How does a binder grip a site made of a strand edge, a few greasy side chains and a loop? Backbone groups need hydrogen-bond partners at the proper distance and angle, while nonpolar side chains need a matching surface to shield them from water. Here the site belongs to a UspA domain-containing protein, and the binder is a nanobody (VHH). All structures and binding outcomes below are computed, and none has been measured.

Target sequence: MTVLVAYNDSPQGETAFRAAVAEAVHRSTALAVLVLTPQDADAGVPATLAHLLDTLPAGVARPEITYRSEHLDPAEAIIDEAERTAPDVVVVGARKRSPVGKFLLGSTTQRVLLDSPVPVLVVKASH

Starting nanobody: EVQLVESGGGLVRAGGSLRLSCAASLRTLDISRGTMGWFRQDPGKEREFVAAIRWSDGSTSYPDSVKGRFTISKDNARNAVYLQMNNLKPEDTAVYYCAVLFEFPDGIQYLFYWGQGTQVTVSS

Predicted complex (target, then binder):
Amino acid sequence: MTVLVAYNDSPQGETAFRAAVAEAVHRSTALAVLVLTPQDADAGVPATLAHLLDTLPAGVARPEITYRSEHLDPAEAIIDEAERTAPDVVVVGARKRSPVGKFLLGSTTQRVLLDSPVPVLVVKASH
Amino acid sequence: EVQLVESGGGLVRAGGSLRLSCAASLRTLDISRGTMGWFRQDPGKEREFVAAIRWSDGSTSYPDSVKGRFTISKDNARNAVYLQMNNLKPEDTAVYYCAVLFEFPDGIQYLFYWGQGTQVTVSS
């Protein structure tokens, strides 16, 4: 099974990635990354993600990386990938001040939480 | 792992009342850092937040659409929440889903689980 992280080039995206790595280590499972930045099929790995991948600890294999189709909004992309790969958990980021504990979420995060076929770990940015 | 079991749904006439129950089976997770609540969904519509209660201090929240009519409460001994729904209207017809959100000790990670839902139908 895998830990699926939804990544974008933002503080919350980086925080989500690091939390997903820790979760994959804890579960002794593979990591998979869905890049939310809209990209053409030709686009390479974003530089910020490439740097994060270079920092993976021993025991975490380089993840499968997939990219959001520009025809899907971020929530649809996350849900579709979770249905396709059936991960143990989906990891998504939230802004530092997001009122996650009150179930008051941005529309993308709320839709992922409500429609995901698997548990969702929400991680607030620390900065 | 968490399992949530909803009960108490059914058919009721407008103006009536129902009480929903949701019991959590928390084999490895401690609810004391959690929030439990209810969402609802009509076919073809987005799910709508209905009520939440924080376990640590019992604080509650509701949207305006149900304020004054619905009350959420908890039973610490049973790891359960209840939704008392009074003065029901046809617009309250939906599948009601129990949910739990765990806050990790670091205060930045949250884990979310759903129940399977229970149908509430309000007839005129």
């Amino acid at each position: 099974m895998t830990v699926l992280v939804a990544y974008n080039d933002s503080p919350q995206g980086e925080t989500a990635f690091r939390a997903a790595v820790a979760e994959a280590v804890h579960r002794s499972t593979a990591l998979a990354v869905l890049v939310l930045t809209p990209q053409d099929a030709d686009a390479g790995v974003p530089a910020t993600l490439a740097h994060l991948l270079d920092t993976l600890p021993a025991g975490v294999a380089r993840p499968e990386i997939t990219y959001r189709s520009e025809h899907l909004d971020p929530a649809e992309a996350i849900i579709d990938e979770a249905e396709r790969t059936a991960p143990d958990v989906v990891v998504v980021g939230a802004r530092k001040r997001s009122p996650v504990g009150k179930f008051l979420l941005g529309s993308t995060t709320q839709r992922v939480l409500l429609d995901s076929p698997v548990p969702v770990l929400v991680v607030k940015a620390s900065h | 792992e968490v399992q949530l079991v909803e009960s108490g749904g059914g058919l009721v006439r407008a103006g009536g009342s129902l009480r929903l129950s949701c019991a959590a089976s928390l084999r490895t997770l401690d609810i004391s850092r959690g929030t439990m609540g209810w969402f609802r969904q009509d076919p073809g519509k987005e799910r709508e937040f209905v009520a939440a209660i924080r376990w640590s201090d019992g604080s509650t929240s509701y949207p305006d659409s149900v304020k004054g009519r619905f009350t959420i409460s908890k039973d610490n001994a049973r790891n359960a929440v209840y939704l008392q729904m009074n003065n029901l209207k046809p617009e309250d017809t939906a599948v009601y889903y129990c949910a739990v959100l765990f806050e990790f000790p670091d205060g930045i990670q949250y884990l979310f689980y759903w129940g399977q839902g229970t149908q509430v139908t309000v007839s005129s």

Numbering runs sequentially along each chain and follows no antibody scheme. In the starting model, the binder's CDR3 loop pairs with the target strand spanning Val120 to Lys124, while residues from the CDRs and framework gather around target Phe103, Leu113 and Leu114. In each round, a script makes substitutions in the incumbent, the best nanobody so far.

Round 1 combines p.Leu101Met and p.Tyr110Asp. Binder Leu101 rests against target Val100, Gly101 and Phe103, while Tyr110 touches target Val100 and Lys124 and shares a backbone hydrogen bond with target Val122. Predicted affinity falls sharply. The variant cannot be placed reliably, so its contacts are unknown. Putting a small charged group beside a valine may be costly, though the methionine could also contribute.

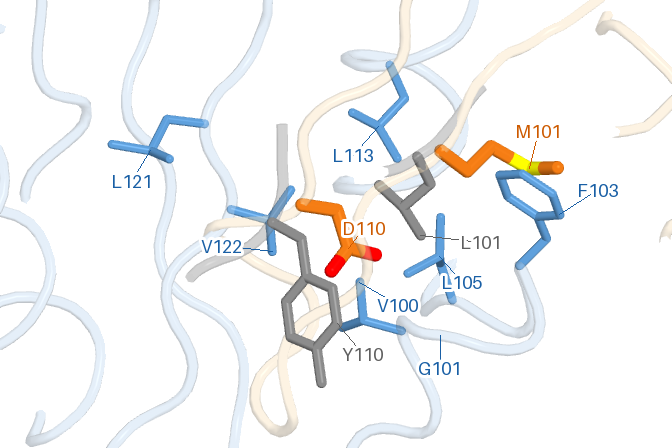
Substitutions p.Tyr110Asp and p.Leu101Met are overlaid on the earlier pose, with old side chains gray, new ones orange, and target residues including Val100, Gly101 and Phe103 blue. Here and below, any dashes link polar atoms that lie close in one sampled model; the description keeps to bonds found in a majority of the models.

Round 2 tries p.Ile108Phe, p.Tyr110Phe and p.Phe112Val. The old residues pair through their backbones with target Lys124, Val122 and Val120 respectively, and the Phe112 ring meets target Phe103 and Leu113. The trio is predicted to weaken binding greatly, and no dependable pose emerges. Valine may be too small to replace the ring at 112, but its effect is not isolated.

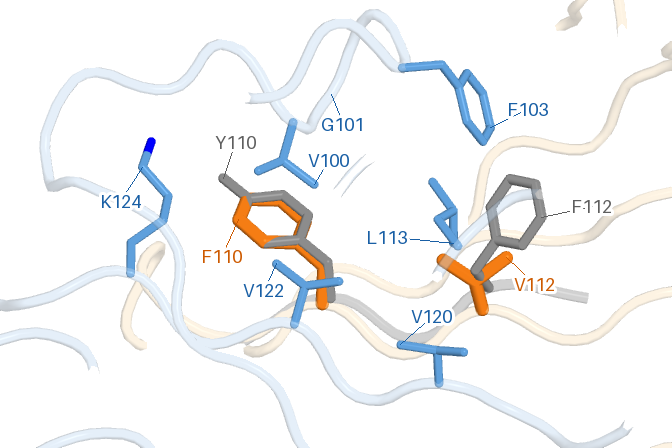
Substitutions p.Tyr110Phe and p.Phe112Val appear with target Val100, Phe103, Leu113 and Val122.

Round 3 pairs p.Gln109Arg with p.Tyr110Phe. The glutamine lies against target Val123, and the tyrosine against target Val100 and Lys124. Predicted affinity rises, and this variant becomes the incumbent. Both new residues keep the same partners, including the backbone bond to target Val122, so the contacts do not explain the gain. The tyrosine hydroxyl appears dispensable.

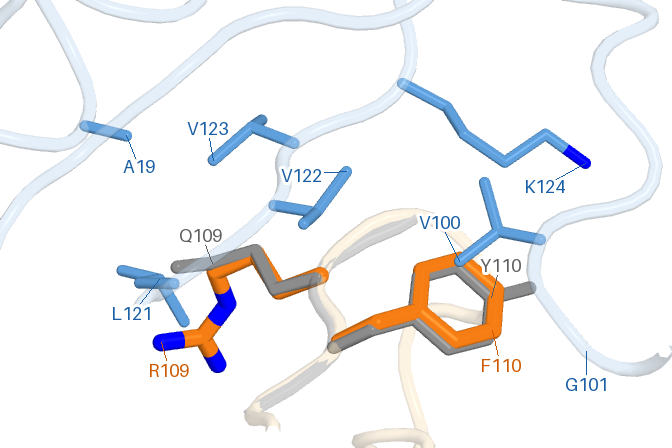
Target Val100, Val122, Val123 and Lys124 are drawn around p.Tyr110Phe and p.Gln109Arg.

Round 4 makes p.Phe110Ile and p.Phe112Leu. The first ring contacts target Val100 and Lys124, and the second now contacts target Phe103, Leu113 and Leu114. The variant is expected to be a much weaker binder and has no trustworthy pose. Both replacements are hydrophobic, which suggests that size or flat shape also matters at one or both positions.

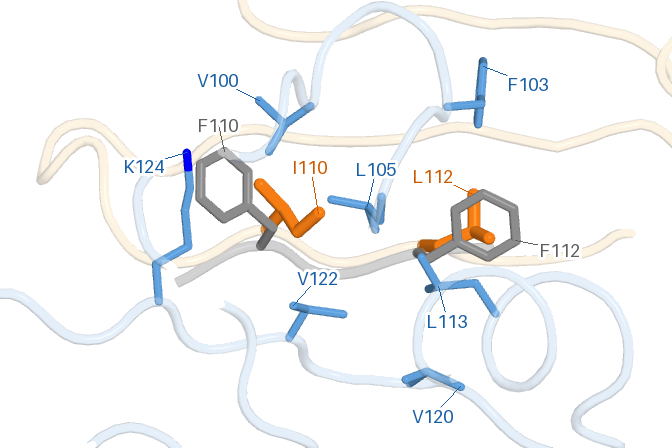
Substitutions p.Phe110Ile and p.Phe112Leu are shown beside target Val100, Phe103, Leu113 and Lys124.

Round 5 introduces p.Ala52Phe, p.Phe104Trp and p.Phe112Ala. Binder Ala52, in CDR2, touches target Phe103, as does Phe112, while Phe104 in CDR3 leans on target Leu121. The combination is computed to be highly unfavorable, leaving the binding geometry uncertain. Alanine at 112 could leave a cavity, and the larger rings elsewhere could crowd their neighbors.

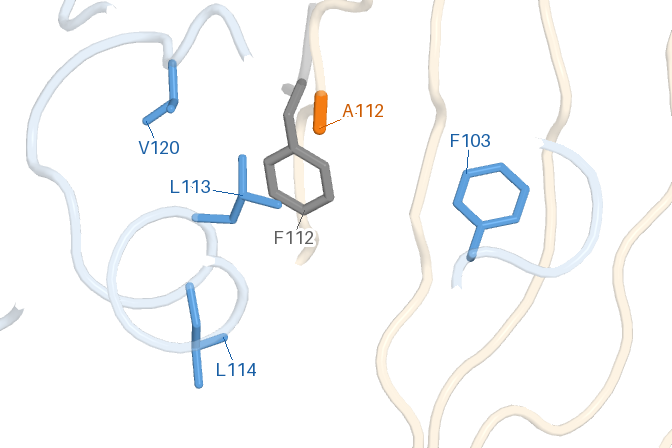
Substitution p.Phe112Ala appears with target Phe103, Leu113, Leu114 and Val120.

Round 6 tests p.Thr35Asn and p.Phe110His. Binder Thr35, in CDR1, hydrogen-bonds to the backbone of target Gly101 and touches target Phe103; Phe110 lies against target Val100 and Lys124. Predicted affinity falls. All these contacts survive, and Asn35 adds packing against target Gly101, so no lost partner explains the drop. Perhaps the more polar side chains are less suited to burial against nonpolar surfaces.

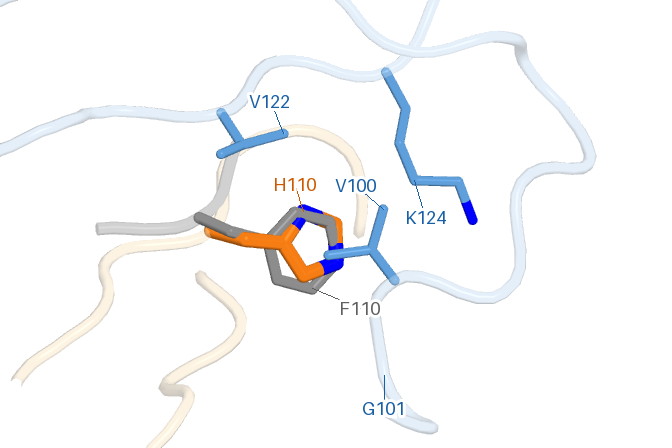
Target Val100, Gly101, Val122 and Lys124 accompany p.Phe110His.

Round 7 brings p.Thr35Gly and p.Phe112Tyr. Both old residues touch target Phe103, and the threonine also bonds to target Gly101. The pair is predicted to weaken binding. Gly35 loses that bond and only grazes the target ring. Tyr112 gains a hydrogen bond to the backbone of target Val100 and packs against target Val100, Phe103, Leu113 and Val122, but leaves target Leu114. Binder Leu101 also loses touch with target Val100. The new bond apparently does not repay the combined losses.

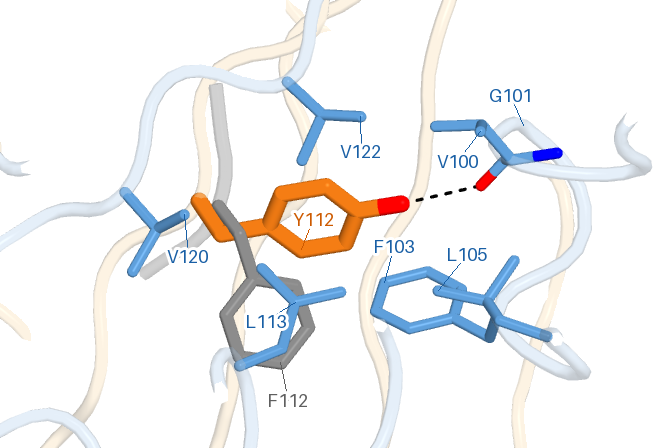
Substitution p.Phe112Tyr is drawn among target Val100, Phe103, Leu113 and Val122.

Round 8 applies p.Arg54Tyr in CDR2 and p.Val100Tyr in CDR3. Binder Arg54 just brushes target Gly101, and the binder's own Val100 scarcely reaches target Phe103. Predicted affinity is essentially unchanged, so the incumbent stays. Neither tyrosine makes a lasting target contact, which may explain the indifference. Binder Arg47 loses a salt bridge to target Asp115, and binder Tyr113 loses contact with target Pro119, without evident net cost.

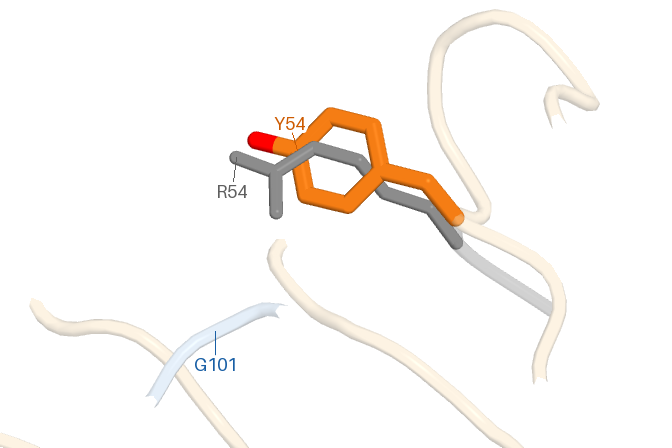
Substitution p.Arg54Tyr is shown with target Gly101.

Round 9 combines p.Gly34Ala, p.Leu101Asn and p.Tyr113His. Binder Gly34, in CDR1, has no consistent target partner; Leu101 sits at the target loop around Gly101 and Phe103; and Tyr113 rests on target Pro119. The set is predicted to strengthen binding, and all three substitutions enter the incumbent. Asn101 hydrogen-bonds to the backbones of target Val100 and Gly101 while still touching target Phe103. Ala34 remains uninvolved, and His113 keeps the proline contact. Elsewhere, binder Thr35 loses its hydrogen bond, Arg47 its salt bridge, and Phe49 its contact with target Phe103. An amide that satisfies the loop's backbone is a plausible source of the gain, though this round cannot single it out.

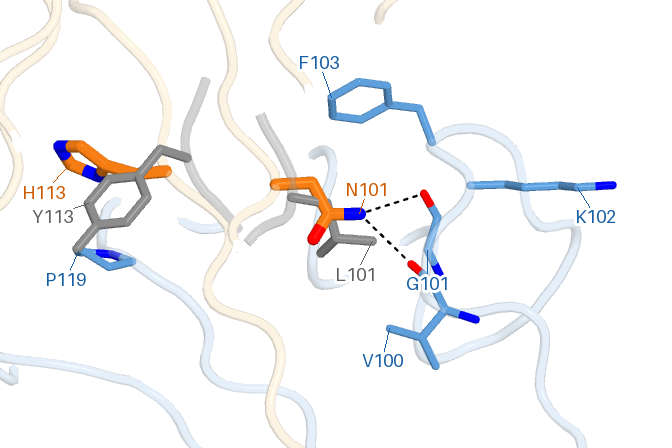
Substitutions p.Leu101Asn and p.Tyr113His appear with target Val100, Gly101, Phe103 and Pro119.

Round 10 tries p.Gly37Lys and p.Leu111Arg. Binder Gly37, in CDR1, makes glancing contact with target Phe103, and Leu111 lies against target Leu121. Predicted affinity falls steeply, and the model settles on no reliable arrangement. Long, charged side chains probably fit poorly beside these nonpolar residues, and either could be responsible.

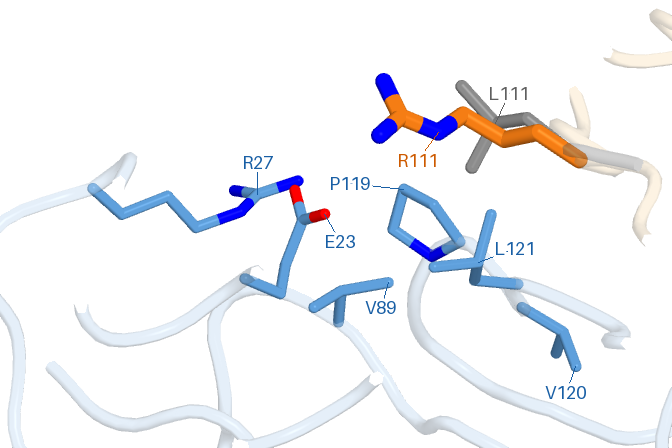
Substitution p.Leu111Arg is overlaid on the earlier pose near target Glu23, Val89, Pro119 and Leu121.

Round 11 makes p.Ala99Ile and p.His113Arg, both in CDR3. The alanine hardly reaches target Phe103, and the histidine sits on target Pro119. This variant is expected to be a stronger binder and takes over as the incumbent. Ile99 now packs against target Phe103, while Arg113 retains the proline contact. The larger hydrocarbon may fill spare room beside the ring, although the arginine could share the credit.

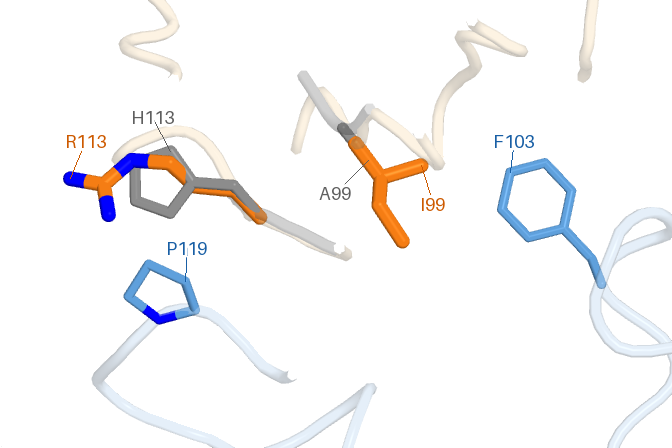
Target Phe103 and Pro119 are drawn with p.Ala99Ile and p.His113Arg.

Round 12 changes the same positions with p.Ile99Thr and p.Arg113Lys, replacing partners of target Phe103 and Pro119 respectively. The result is computed to be strongly unfavorable. Thr99 has no persistent target contact, whereas Lys113 still meets the proline. Lost nonpolar packing at 99 is the more visible explanation, but arginine and lysine need not be equivalent.

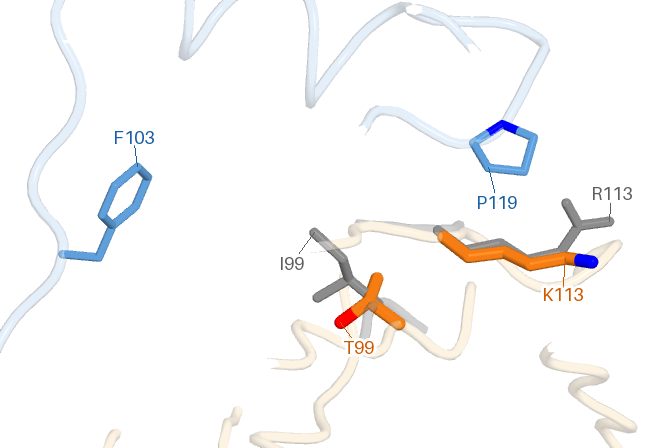
Target Phe103 and Pro119 are drawn with p.Ile99Thr and p.Arg113Lys.

Round 13 tests p.Ile108Gln and p.Phe112Trp. Binder Ile108 pairs with the backbone of target Lys124, and Phe112 now nestles among target Val100, Phe103, Leu113 and Val122. Predicted affinity falls. Both positions keep their backbone bonds, but Trp112 no longer packs against the two valines. Binder Asn101 loses its bond to target Val100, while binder Phe49 regains target Phe103. The bulkier indole may shift the fit against the loop, though a cost from the glutamine remains possible.

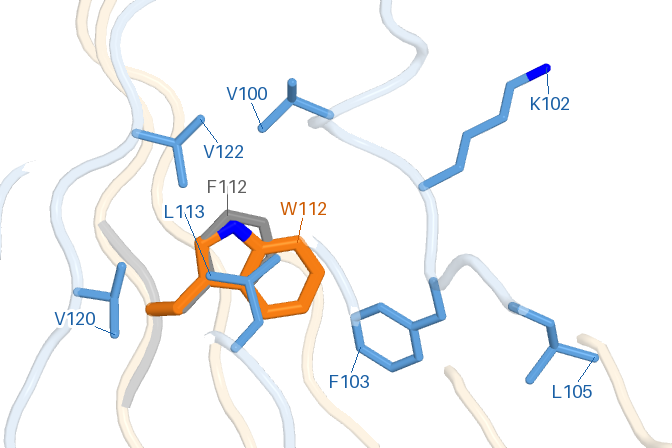
Substitution p.Phe112Trp appears among target Val100, Phe103, Leu113 and Val122.

Round 14 introduces p.Phe110Tyr and p.Arg113Tyr. The phenylalanine currently touches target Val100, Gly101 and Lys124, and the arginine touches target Pro119. Predicted affinity holds about level, and the incumbent is retained. Both tyrosines preserve those contacts, and binder Ile108 adds packing against target Lys124. Unless opposing effects cancel, both positions seem to accept tyrosine.

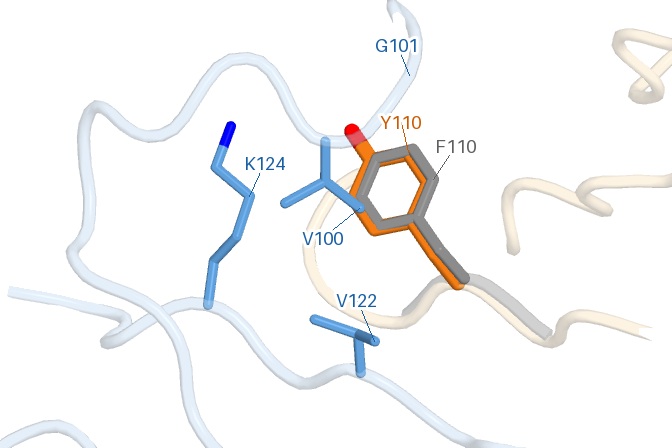
Substitution p.Phe110Tyr is shown beside target Val100, Gly101, Val122 and Lys124.

Round 15 pairs p.Asn101Leu with p.Phe110Tyr. Binder Asn101 bonds to the backbone of target Val100 and touches target Phe103, while Phe110 meets target Val100, Gly101 and Lys124. The pair is predicted to weaken binding substantially. Leu101 packs against target Val100, Gly101 and Phe103, but its side chain cannot hydrogen-bond. Tyr110 loses target Gly101, and binder Trp114 loses its bond to the backbone of target Leu113. Because Tyr110 appears tolerated in round 14, loss of the asparagine is the likelier cause.

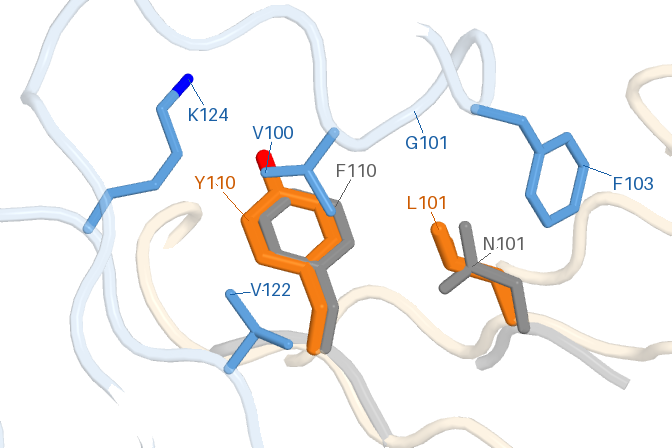
Substitutions p.Phe110Tyr and p.Asn101Leu appear with target Val100, Gly101, Phe103 and Lys124.

Round 16 combines p.Phe104Val, p.Ile108Asp and p.Leu111Glu. Binder Phe104 now only skims target Leu121, Ile108 pairs with target Lys124, and Leu111 presses against target Leu121. Predicted affinity falls a long way, with no credible pose to inspect. Removing nonpolar cover from the target leucine while adding negative charges may destabilize the strand pairing.

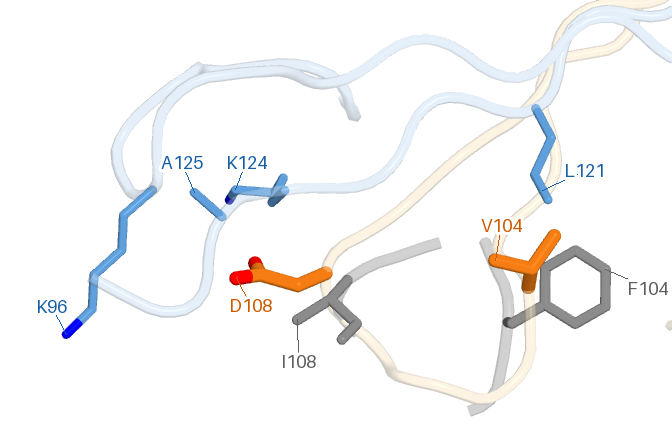
Substitutions p.Ile108Asp and p.Phe104Val are overlaid on the earlier pose near target Lys96, Leu121 and Lys124.

The best design overall is the incumbent from round 11, which differs from the start by p.Gly34Ala, p.Ala99Ile, p.Leu101Asn, p.Gln109Arg, p.Tyr110Phe and p.Tyr113Arg. It is expected to be a much stronger binder than the starting nanobody, and its interface is modelled with moderate confidence.

Final nanobody: EVQLVESGGGLVRAGGSLRLSCAASLRTLDISRATMGWFRQDPGKEREFVAAIRWSDGSTSYPDSVKGRFTISKDNARNAVYLQMNNLKPEDTAVYYCIVNFEFPDGIRFLFRWGQGTQVTVSS

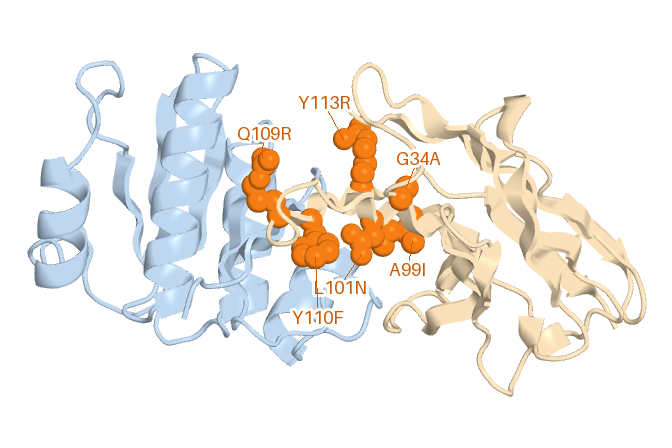
The whole final complex shows the target in pale blue and the binder in pale orange, with side chains that differ from the start as orange spheres.

For this target, the predictions favor a CDR3 that pairs with the strand edge, using the backbones of binder positions 108, 110 and 112 to meet target Lys124, Val122 and Val120. Along that stretch of the binder, they favor phenylalanine or tyrosine at 110, leucine at 111 and phenylalanine at 112. Arginine suits 109 and 113, although the contacts do not show why, and 113 also seems to accept tyrosine.

At the target loop, the predictions favor asparagine at binder position 101 to bond with the backbone, and a nonpolar side chain such as isoleucine at 99 to join binder Thr35 and Ala52 around target Phe103. The binder's framework residues Phe39, Arg47 and Trp114 cover the target helix at Leu113 and Leu114, though no round varies them.

The predictions argue against smaller or larger side chains at binder position 112, aliphatic residues, histidine or aspartate at 110, and charge at 37, 108 or 111. They also discourage threonine at 99, leucine at 101, and asparagine or glycine at 35. Every round changes several residues together, so each of these preferences is an inference from combinations.